# Mutating a minibinder against a bacterial NlpC/P60 protein

The binder covers a short helix on a bacterial NlpC/P60 domain-containing protein, together with neighbouring loops and strands. This surface mixes aromatic rings with positively charged arginines.

Target sequence: MVTEALRLQGQPYRYGGETPEEGFDCSGLVQYVYARHGVRLPRDTQSMAQQLPEVSTGQRQPGDLLFFNTEGKPFSHVGLYIGEDSFVHAPRNGRQVMRSSLAQPYWLTRLVGVRRPR

Starting 85-residue binder: MSPEEIAEEQAEIAENMGDYKMAFAYRLVKHFVIYGTVDTKGYKEYFKSLKELKEELEIAKKGFPNNPEMIKIFEKAIKLVEKLI

Predicted structure:
């Protein structure tokens, strides 16, 4: 999962996008990665947060899903944790799939939950 | 990194996410580090009030739990913004 997420860096953000060919939104990216490993996720961040097993932020492991409060809404953004405080995500329209860090104050203040699909 | 460089880096991250409120807050802090004053010019483009800007600065400060220098910088900038309310 981590290797596949890293390979997808540079793919364009696309609202509603679920594949490398069309591009990805934030939940479409993590859904695609997990689907390639035989795990079906809910399509949107809210459903993922409601349905997936909770993990404490201190016990996060590579492959876990990180949920953020962006746009003033809890669980409005999701990324895939790759270890060492790093995660891969599709940030917003006009950008591309990228790696970001929980060591950055911006992301640290917005982390609201962690989920482990399997 | 210097405090003003840290503030600009966070402003750029915020802009990359379309979070223009937070970008404004971090650049206010950058200006404070450089010049010793707060520049609220243009705040109405993003905030309904200076109280809302102060709240955004309080949120930004929470991102520095292990950086007492940055915490003090935010506290001073927030006090200056508060005086304008």
């Amino acid at each position: 999962m981590v290797t596949e997420a890293l390979r997808l860096q540079g793919q364009p953000y696309r609202y509603g996008g679920e594949t490398p060919e069309e591009g990805f939104d934030c939940s479409g990216l993590v859904q695609y990665v997990y689907a390639r490993h035989g795990v079906r996720l809910p399509r949107d961040t809210q459903s993922m947060a409601q349905q997936l097993p909770e993990v404490s932020t201190g016990q996060r492991q590579p492959g876990d899903l990180l949920f953020f409060n962006t746009e003033g809404k809890p669980f409005s953004h999701v990324g895939l944790y790759i270890g060492e405080d790093s995660f891969v995500h599709a940030p917003r329209n006009g950008r591309q799939v990228m790696r970001s860090s929980l060591a950055q104050p911006y992301w640290l203040t917005r982390l609201v939950g962690v989920r482990r699909p399997r | 990194m210097s405090p003003e460089e840290i503030a600009e880096e966070q402003a750029e991250i915020a802009e990359n996410m379309g979070d223009y409120k937070m970008a404004f807050a971090y650049r206010l802090v950058k200006h404070f580090v450089i010049y010793g004053t707060v520049d609220t010019k243009g705040y109405k483009e993003y905030f309904k009030s200076l109280k809302e800007l102060k709240e955004e600065l309080e949120i930004a400060k929470k991102g520095f739990p292990n950086n007492p220098e940055m915490i003090k910088i935010f506290e001073k900038a927030i006090k200056l913004v508060e005086k304008l309310i």

Every structure and binding outcome here comes from computation, and none from measurement. Each design is built from and compared with the parent, the best design so far.

## Gln10Phe and Asp19Ile

Q: Are Gln10Phe and Asp19Ile an upgrade over the parent?

A: No, a large predicted downgrade, with no reliable pose. Binder Gln10 hydrogen-bonds to target Gln104 and the Tyr106 backbone, while binder Asp19 hydrogen-bonds to Tyr106 and forms a salt bridge with target Arg110. Hydrophobic replacements cannot supply these bonds, which may explain the loss.

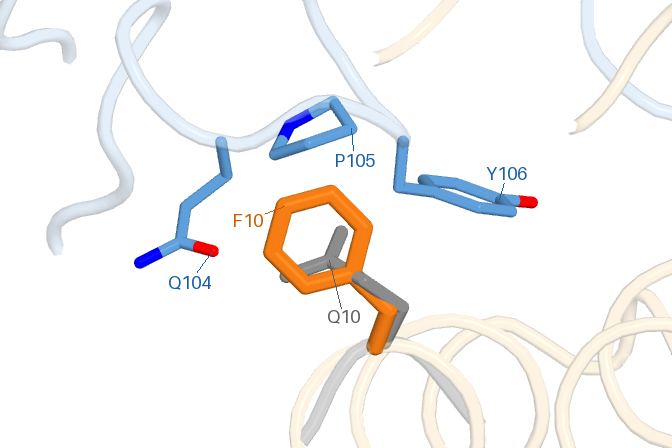
Gln10Phe, overlaid on the parent's pose near target Gln104, Pro105 and Tyr106, with the old side chain gray, the new orange and the target blue. These views use one predicted model apiece and draw its polar contacts as dashes; the text goes by what most predictions agree on, which may be fewer bonds.

## Glu9Arg and Phe64Trp

Q: How do Glu9Arg and Phe64Trp change affinity?

A: They probably leave it unchanged, and the parent stays. Binder position 9 only grazes target Gln104 with either charge. Trp64 rests on target Pro105 as Phe64 does, although binder Pro65 loses contact with target Leu108.

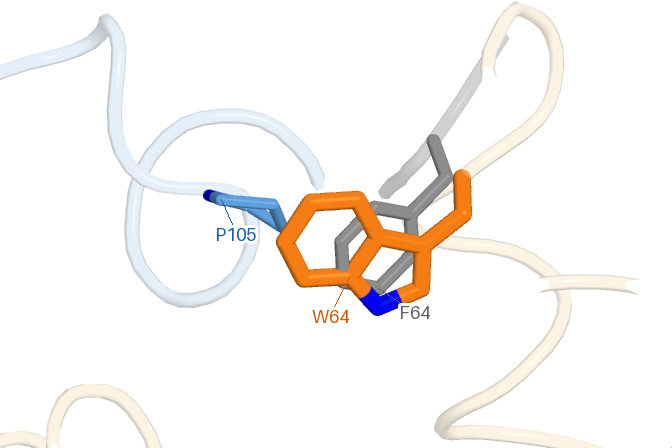
Phe64Trp beside target Pro105.

## Glu15Ile, Asn16Gly and Glu56Tyr

Q: Is the Glu15Ile, Asn16Gly, Glu56Tyr variant a stronger binder?

A: Yes, it is predicted to be far stronger and becomes the parent. In the binder's first helix, positions 15 and 16 give up backbone hydrogen bonds to target Arg92. Gly16 bonds to target Arg95 through its backbone, and Tyr56, like Glu56, only brushes target Arg110. Elsewhere, binder Tyr26 now packs against target Tyr106. The binder may settle more snugly, but no single mutation can be credited.

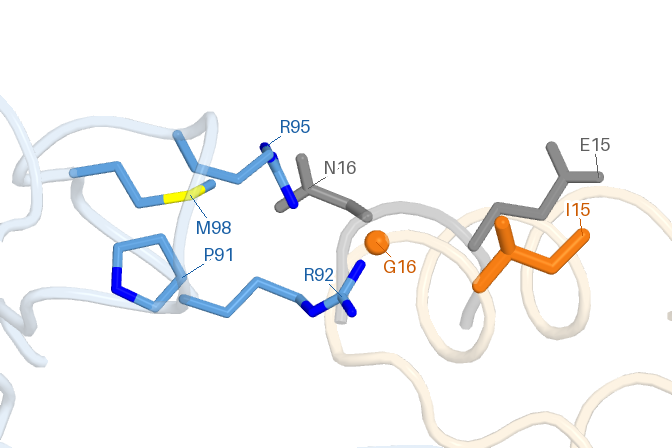
Asn16Gly and Glu15Ile near target Pro91, Arg92 and Arg95.

## Ile13Leu, Gly16Glu and Met22Leu

Q: Does binding survive Ile13Leu, Gly16Glu and Met22Leu intact?

A: No, predicted binding weakens sharply, and the pose becomes uncertain. The parent's Ile13 lies against target Gln104, Tyr106 and Trp107, and its Met22 against Tyr106 and Arg110. Leucine keeps their hydrophobic character but changes their shape, while Glu16 adds bulk near target Arg95. Any of these could spoil the fit.

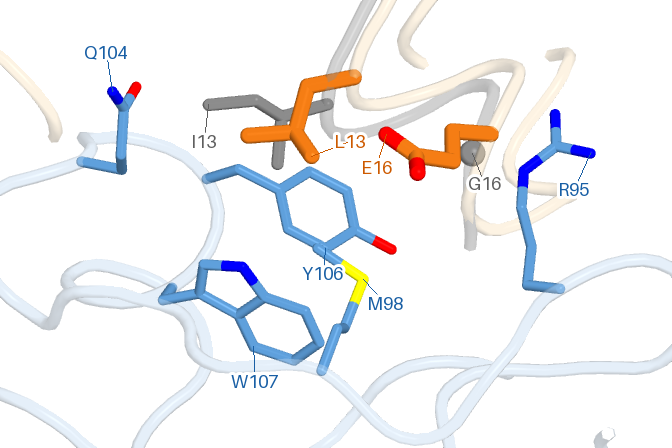
Ile13Leu and Gly16Glu near target Arg95, Gln104, Tyr106 and Trp107.

## Ala14Asp and Asp19Tyr

Q: Do Ala14Asp and Asp19Tyr upgrade the parent?

A: No, they are a steep predicted downgrade, without a dependable pose. Asp14 puts charge where the binder's small alanine meets target Tyr106, and Tyr19 removes the charge that pairs with target Arg110. Both changes are plausibly costly.

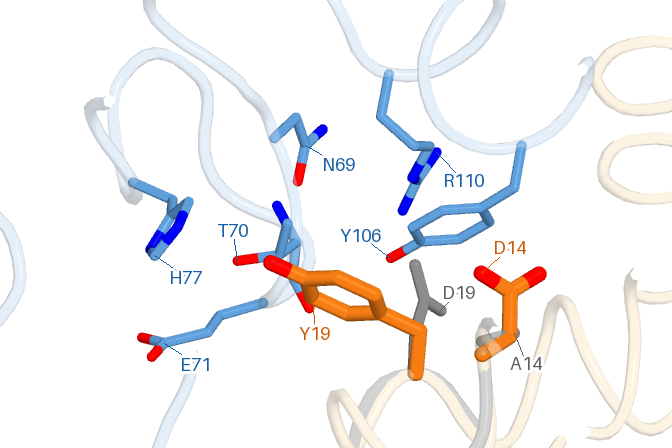
Asp19Tyr and Ala14Asp, overlaid on the parent's pose near target Thr70, Tyr106 and Arg110.

## Gln10Leu, Asp19Glu and Tyr26Ile

Q: What do Gln10Leu, Asp19Glu and Tyr26Ile do to affinity?

A: They probably lower it greatly, leaving the binder's placement unresolved. All three parent residues touch target Tyr106. Leu10 lacks glutamine's hydrogen-bonding amide, Glu19 holds the negative charge farther out, and Ile26 has no ring to pack with.

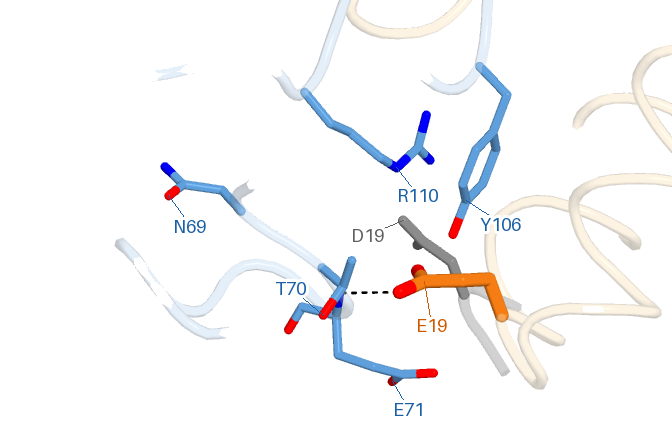
Asp19Glu near target Thr70, Tyr106 and Arg110.

## Glu9Asn and Tyr26Phe

Q: Do Glu9Asn and Tyr26Phe make a stronger binder?

A: No, a much weaker one is predicted. Binder Asn9 gains a hydrogen bond to target Gln104, but Phe26 loses the steady contact that Tyr26 makes with target Tyr106. Phenylalanine lacks only the hydroxyl, so that group may help seat the ring, though Asn9 could share the blame.

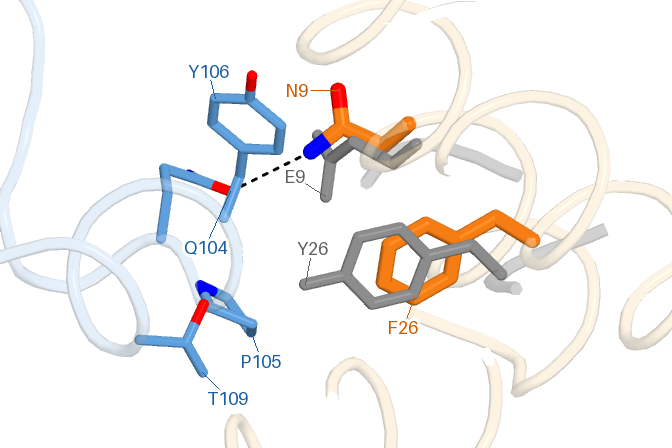
Tyr26Phe and Glu9Asn near target Gln104, Pro105 and Tyr106.

## Met22Leu, Gly63Ala and Pro65Met

Q: Does binding hold up under Met22Leu, Gly63Ala and Pro65Met?

A: No, it falls steeply in the prediction, and no clear pose emerges. Branched leucine may fit against target Tyr106 and Arg110 less well than the binder's flexible Met22. Replacing Gly63 and Pro65 could also reshape the turn after the binder's third helix, where Pro65 meets target Leu108.

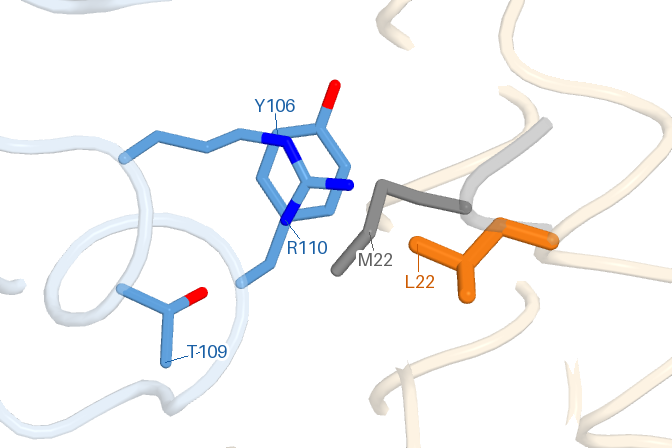
Met22Leu near target Tyr106, Thr109 and Arg110.

## Asp19Glu and Pro65Ser

Q: Is Asp19Glu with Pro65Ser an upgrade?

A: No, it is a major predicted downgrade, with the pose in doubt. Glutamate's extra carbon may misalign this binder loop's bonds to target Tyr106 and Arg110. Serine also gives up the rigid proline ring that rests on target Leu108.

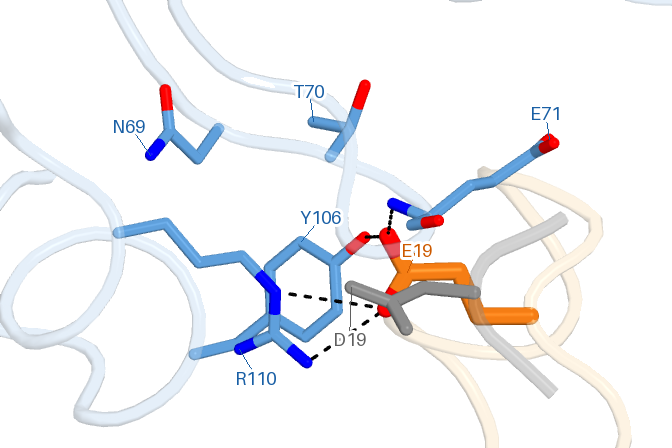
Asp19Glu beside target Thr70, Tyr106 and Arg110.

## Ala14Arg and Tyr26Leu

Q: How does affinity respond to Ala14Arg and Tyr26Leu?

A: It probably drops a long way, and no trustworthy pose remains. Both binder positions pack against target Tyr106 in the parent. Arginine may be too bulky for alanine's space, and leucine may not reach as far as tyrosine.

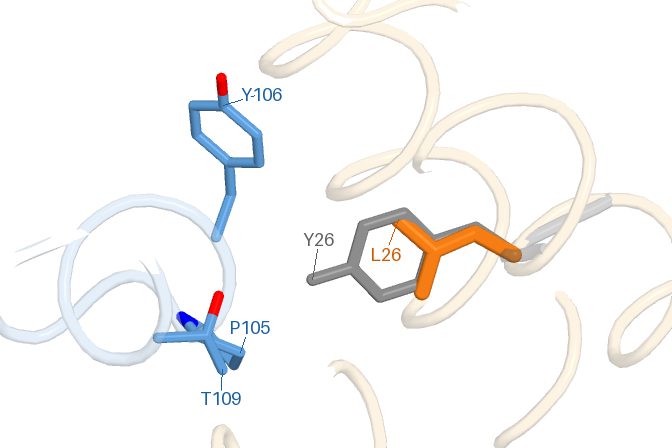
Tyr26Leu, overlaid on the parent's pose near target Pro105, Tyr106 and Thr109.

## Glu9Asp and Met17Lys

Q: Is the Glu9Asp, Met17Lys variant a stronger binder?

A: No, it is predicted to be far weaker, with no settled position. Binder Glu9 hardly touches the target, whereas Met17 nestles among target Thr70, His77, Pro91, Tyr106 and Trp107. Burying lysine's charge in that pocket is the likelier cause.

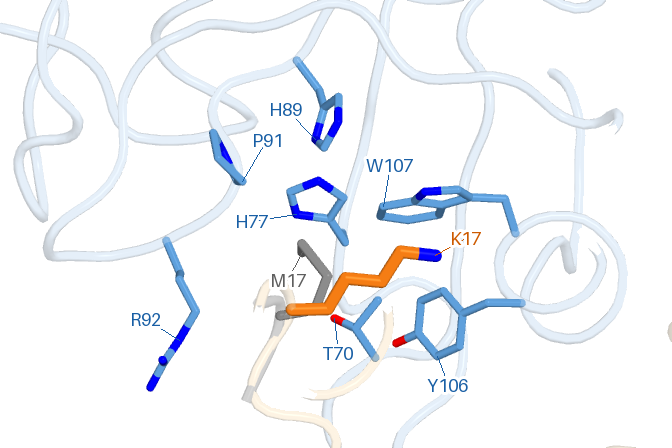
Met17Lys, overlaid on the parent's pose among target Thr70, His77, Pro91, Tyr106 and Trp107.

## Tyr26Trp, Tyr56Gln and Phe64Val

Q: Does binding survive Tyr26Trp, Tyr56Gln and Phe64Val?

A: No, the modelled binding weakens greatly and the pose is unreliable. Tryptophan may be too broad for binder Tyr26's place against target Tyr106, and valine removes the ring covering target Pro105. Binder Tyr56 only skims target Arg110, so its part is unclear.

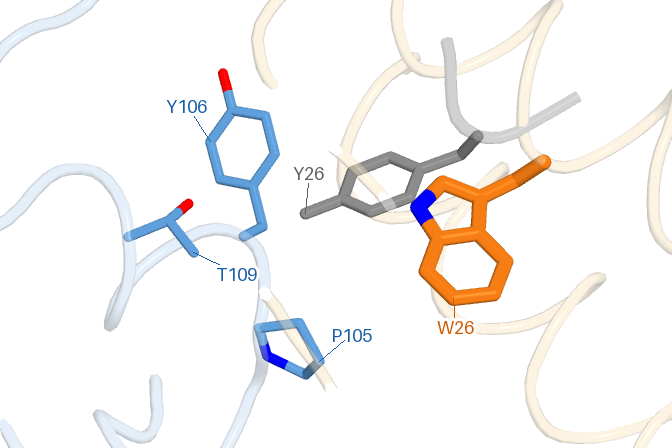
Tyr26Trp near target Pro105, Tyr106 and Thr109.

## Gly18Glu and Tyr26Val

Q: Are Gly18Glu and Tyr26Val a step up from the parent?

A: No, they are a big predicted step down, lacking a credible pose. Valine is probably too short to reach target Tyr106. Binder Gly18 makes only glancing contact with target Arg92, but its loop may need glycine's backbone freedom.

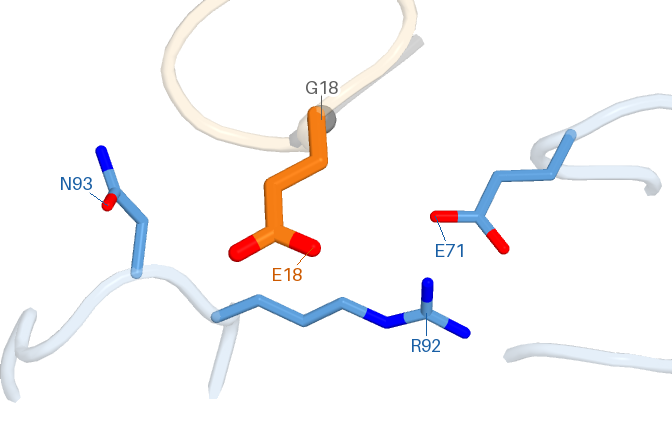
Gly18Glu near target Glu71, Arg92 and Asn93.

## Glu9Arg, Gln10Glu and Ala14Ser

Q: How do Glu9Arg, Gln10Glu and Ala14Ser affect affinity?

A: They probably reduce it sharply, and the docking becomes uncertain. Arg9 is tolerated in an earlier design, which points toward the other mutations. Glu10 cannot donate hydrogen bonds as binder Gln10 can near target Gln104 and Tyr106, and Ser14 makes a nonpolar contact with Tyr106 more polar.

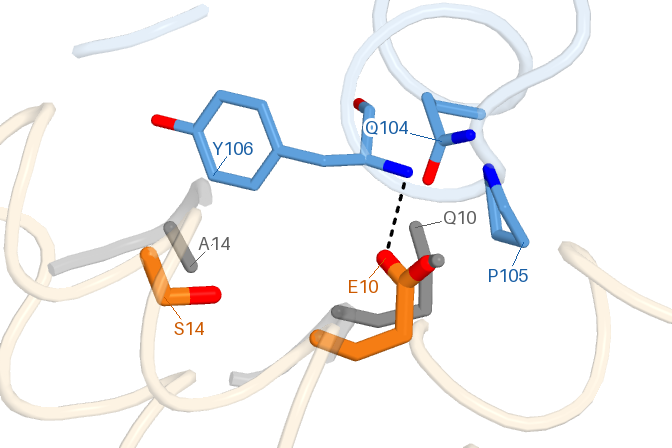
Gln10Glu and Ala14Ser near target Gln104, Pro105 and Tyr106.

## Met1Gln and Tyr20His

Q: Do Met1Gln and Tyr20His give a stronger binder?

A: Yes, it is predicted to be stronger and becomes the parent. Binder position 1 has no lasting target contact before or after, and His20 loses Tyr20's faint touch on target Arg92. The contacts do not explain this gain.

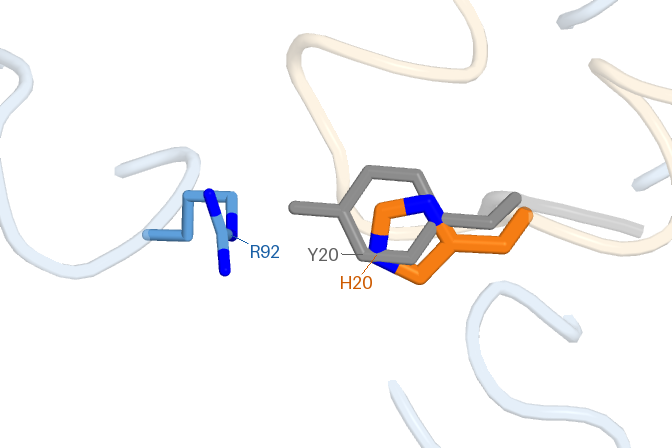
Tyr20His near target Arg92.

## Ile59Phe and Phe64Tyr

Q: Does binding come through Ile59Phe and Phe64Tyr intact?

A: No, it is predicted to weaken greatly. Binder Phe59 packs against target Thr109 and Arg110, which Ile59 only grazes, and Tyr64 keeps the contact with target Pro105. However, binder Met22 loses Arg110, Tyr26 loses Tyr106, and Pro65 loses Leu108. The added bulk may lever the binder away from the target helix.

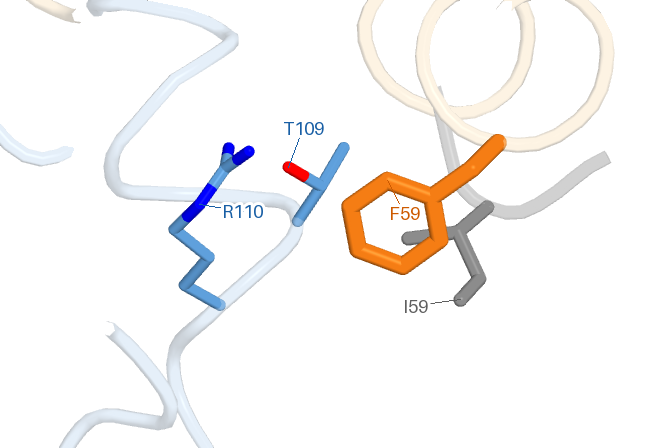
Ile59Phe near target Thr109 and Arg110.

## The best design

The best design carries Glu15Ile, Asn16Gly and Glu56Tyr, plus Met1Gln and Tyr20His. It is predicted to bind far better than the starting design, with a confidently modelled interface.

Final sequence: QSPEEIAEEQAEIAIGMGDHKMAFAYRLVKHFVIYGTVDTKGYKEYFKSLKELKEYLEIAKKGFPNNPEMIKIFEKAIKLVEKLI

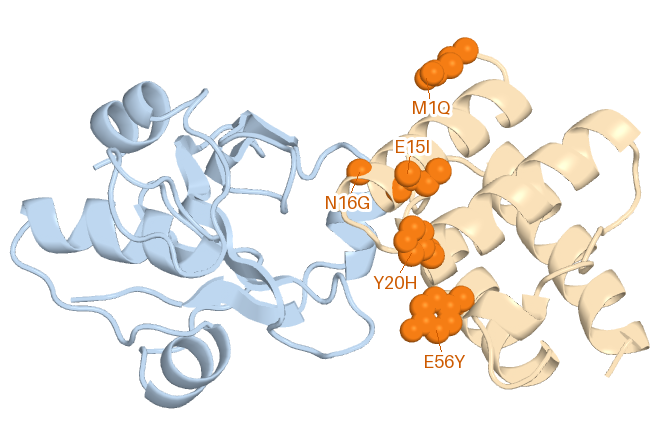
The whole final complex, with the target pale blue, the binder pale orange and side chains that differ from the start as orange spheres.

## What this target wants

The predictions favor a binder that surrounds target Tyr106. On the binder, that means branched, hydrophobic Ile13, small Ala14, flexible Met22 and aromatic Tyr26, with uncharged Met17 filling the pocket beside target Trp107. They also favor precise polar partners: Gln10's amide for target Gln104 and the Tyr106 backbone, and Asp19's short acidic side chain for Tyr106 and Arg110. Binder Gly16 offers its backbone to target Arg95, while Phe64 and Pro65 cover target Pro105 and Leu108.

The predictions discourage charge at binder positions 14 and 17, added bulk at 59, and replacing Gln10, Asp19 or Tyr26, even with close relatives. Because every design combines mutations, these preferences are inferences. A new contact is no guarantee of better predicted binding, especially when packing on Tyr106 is lost along the way.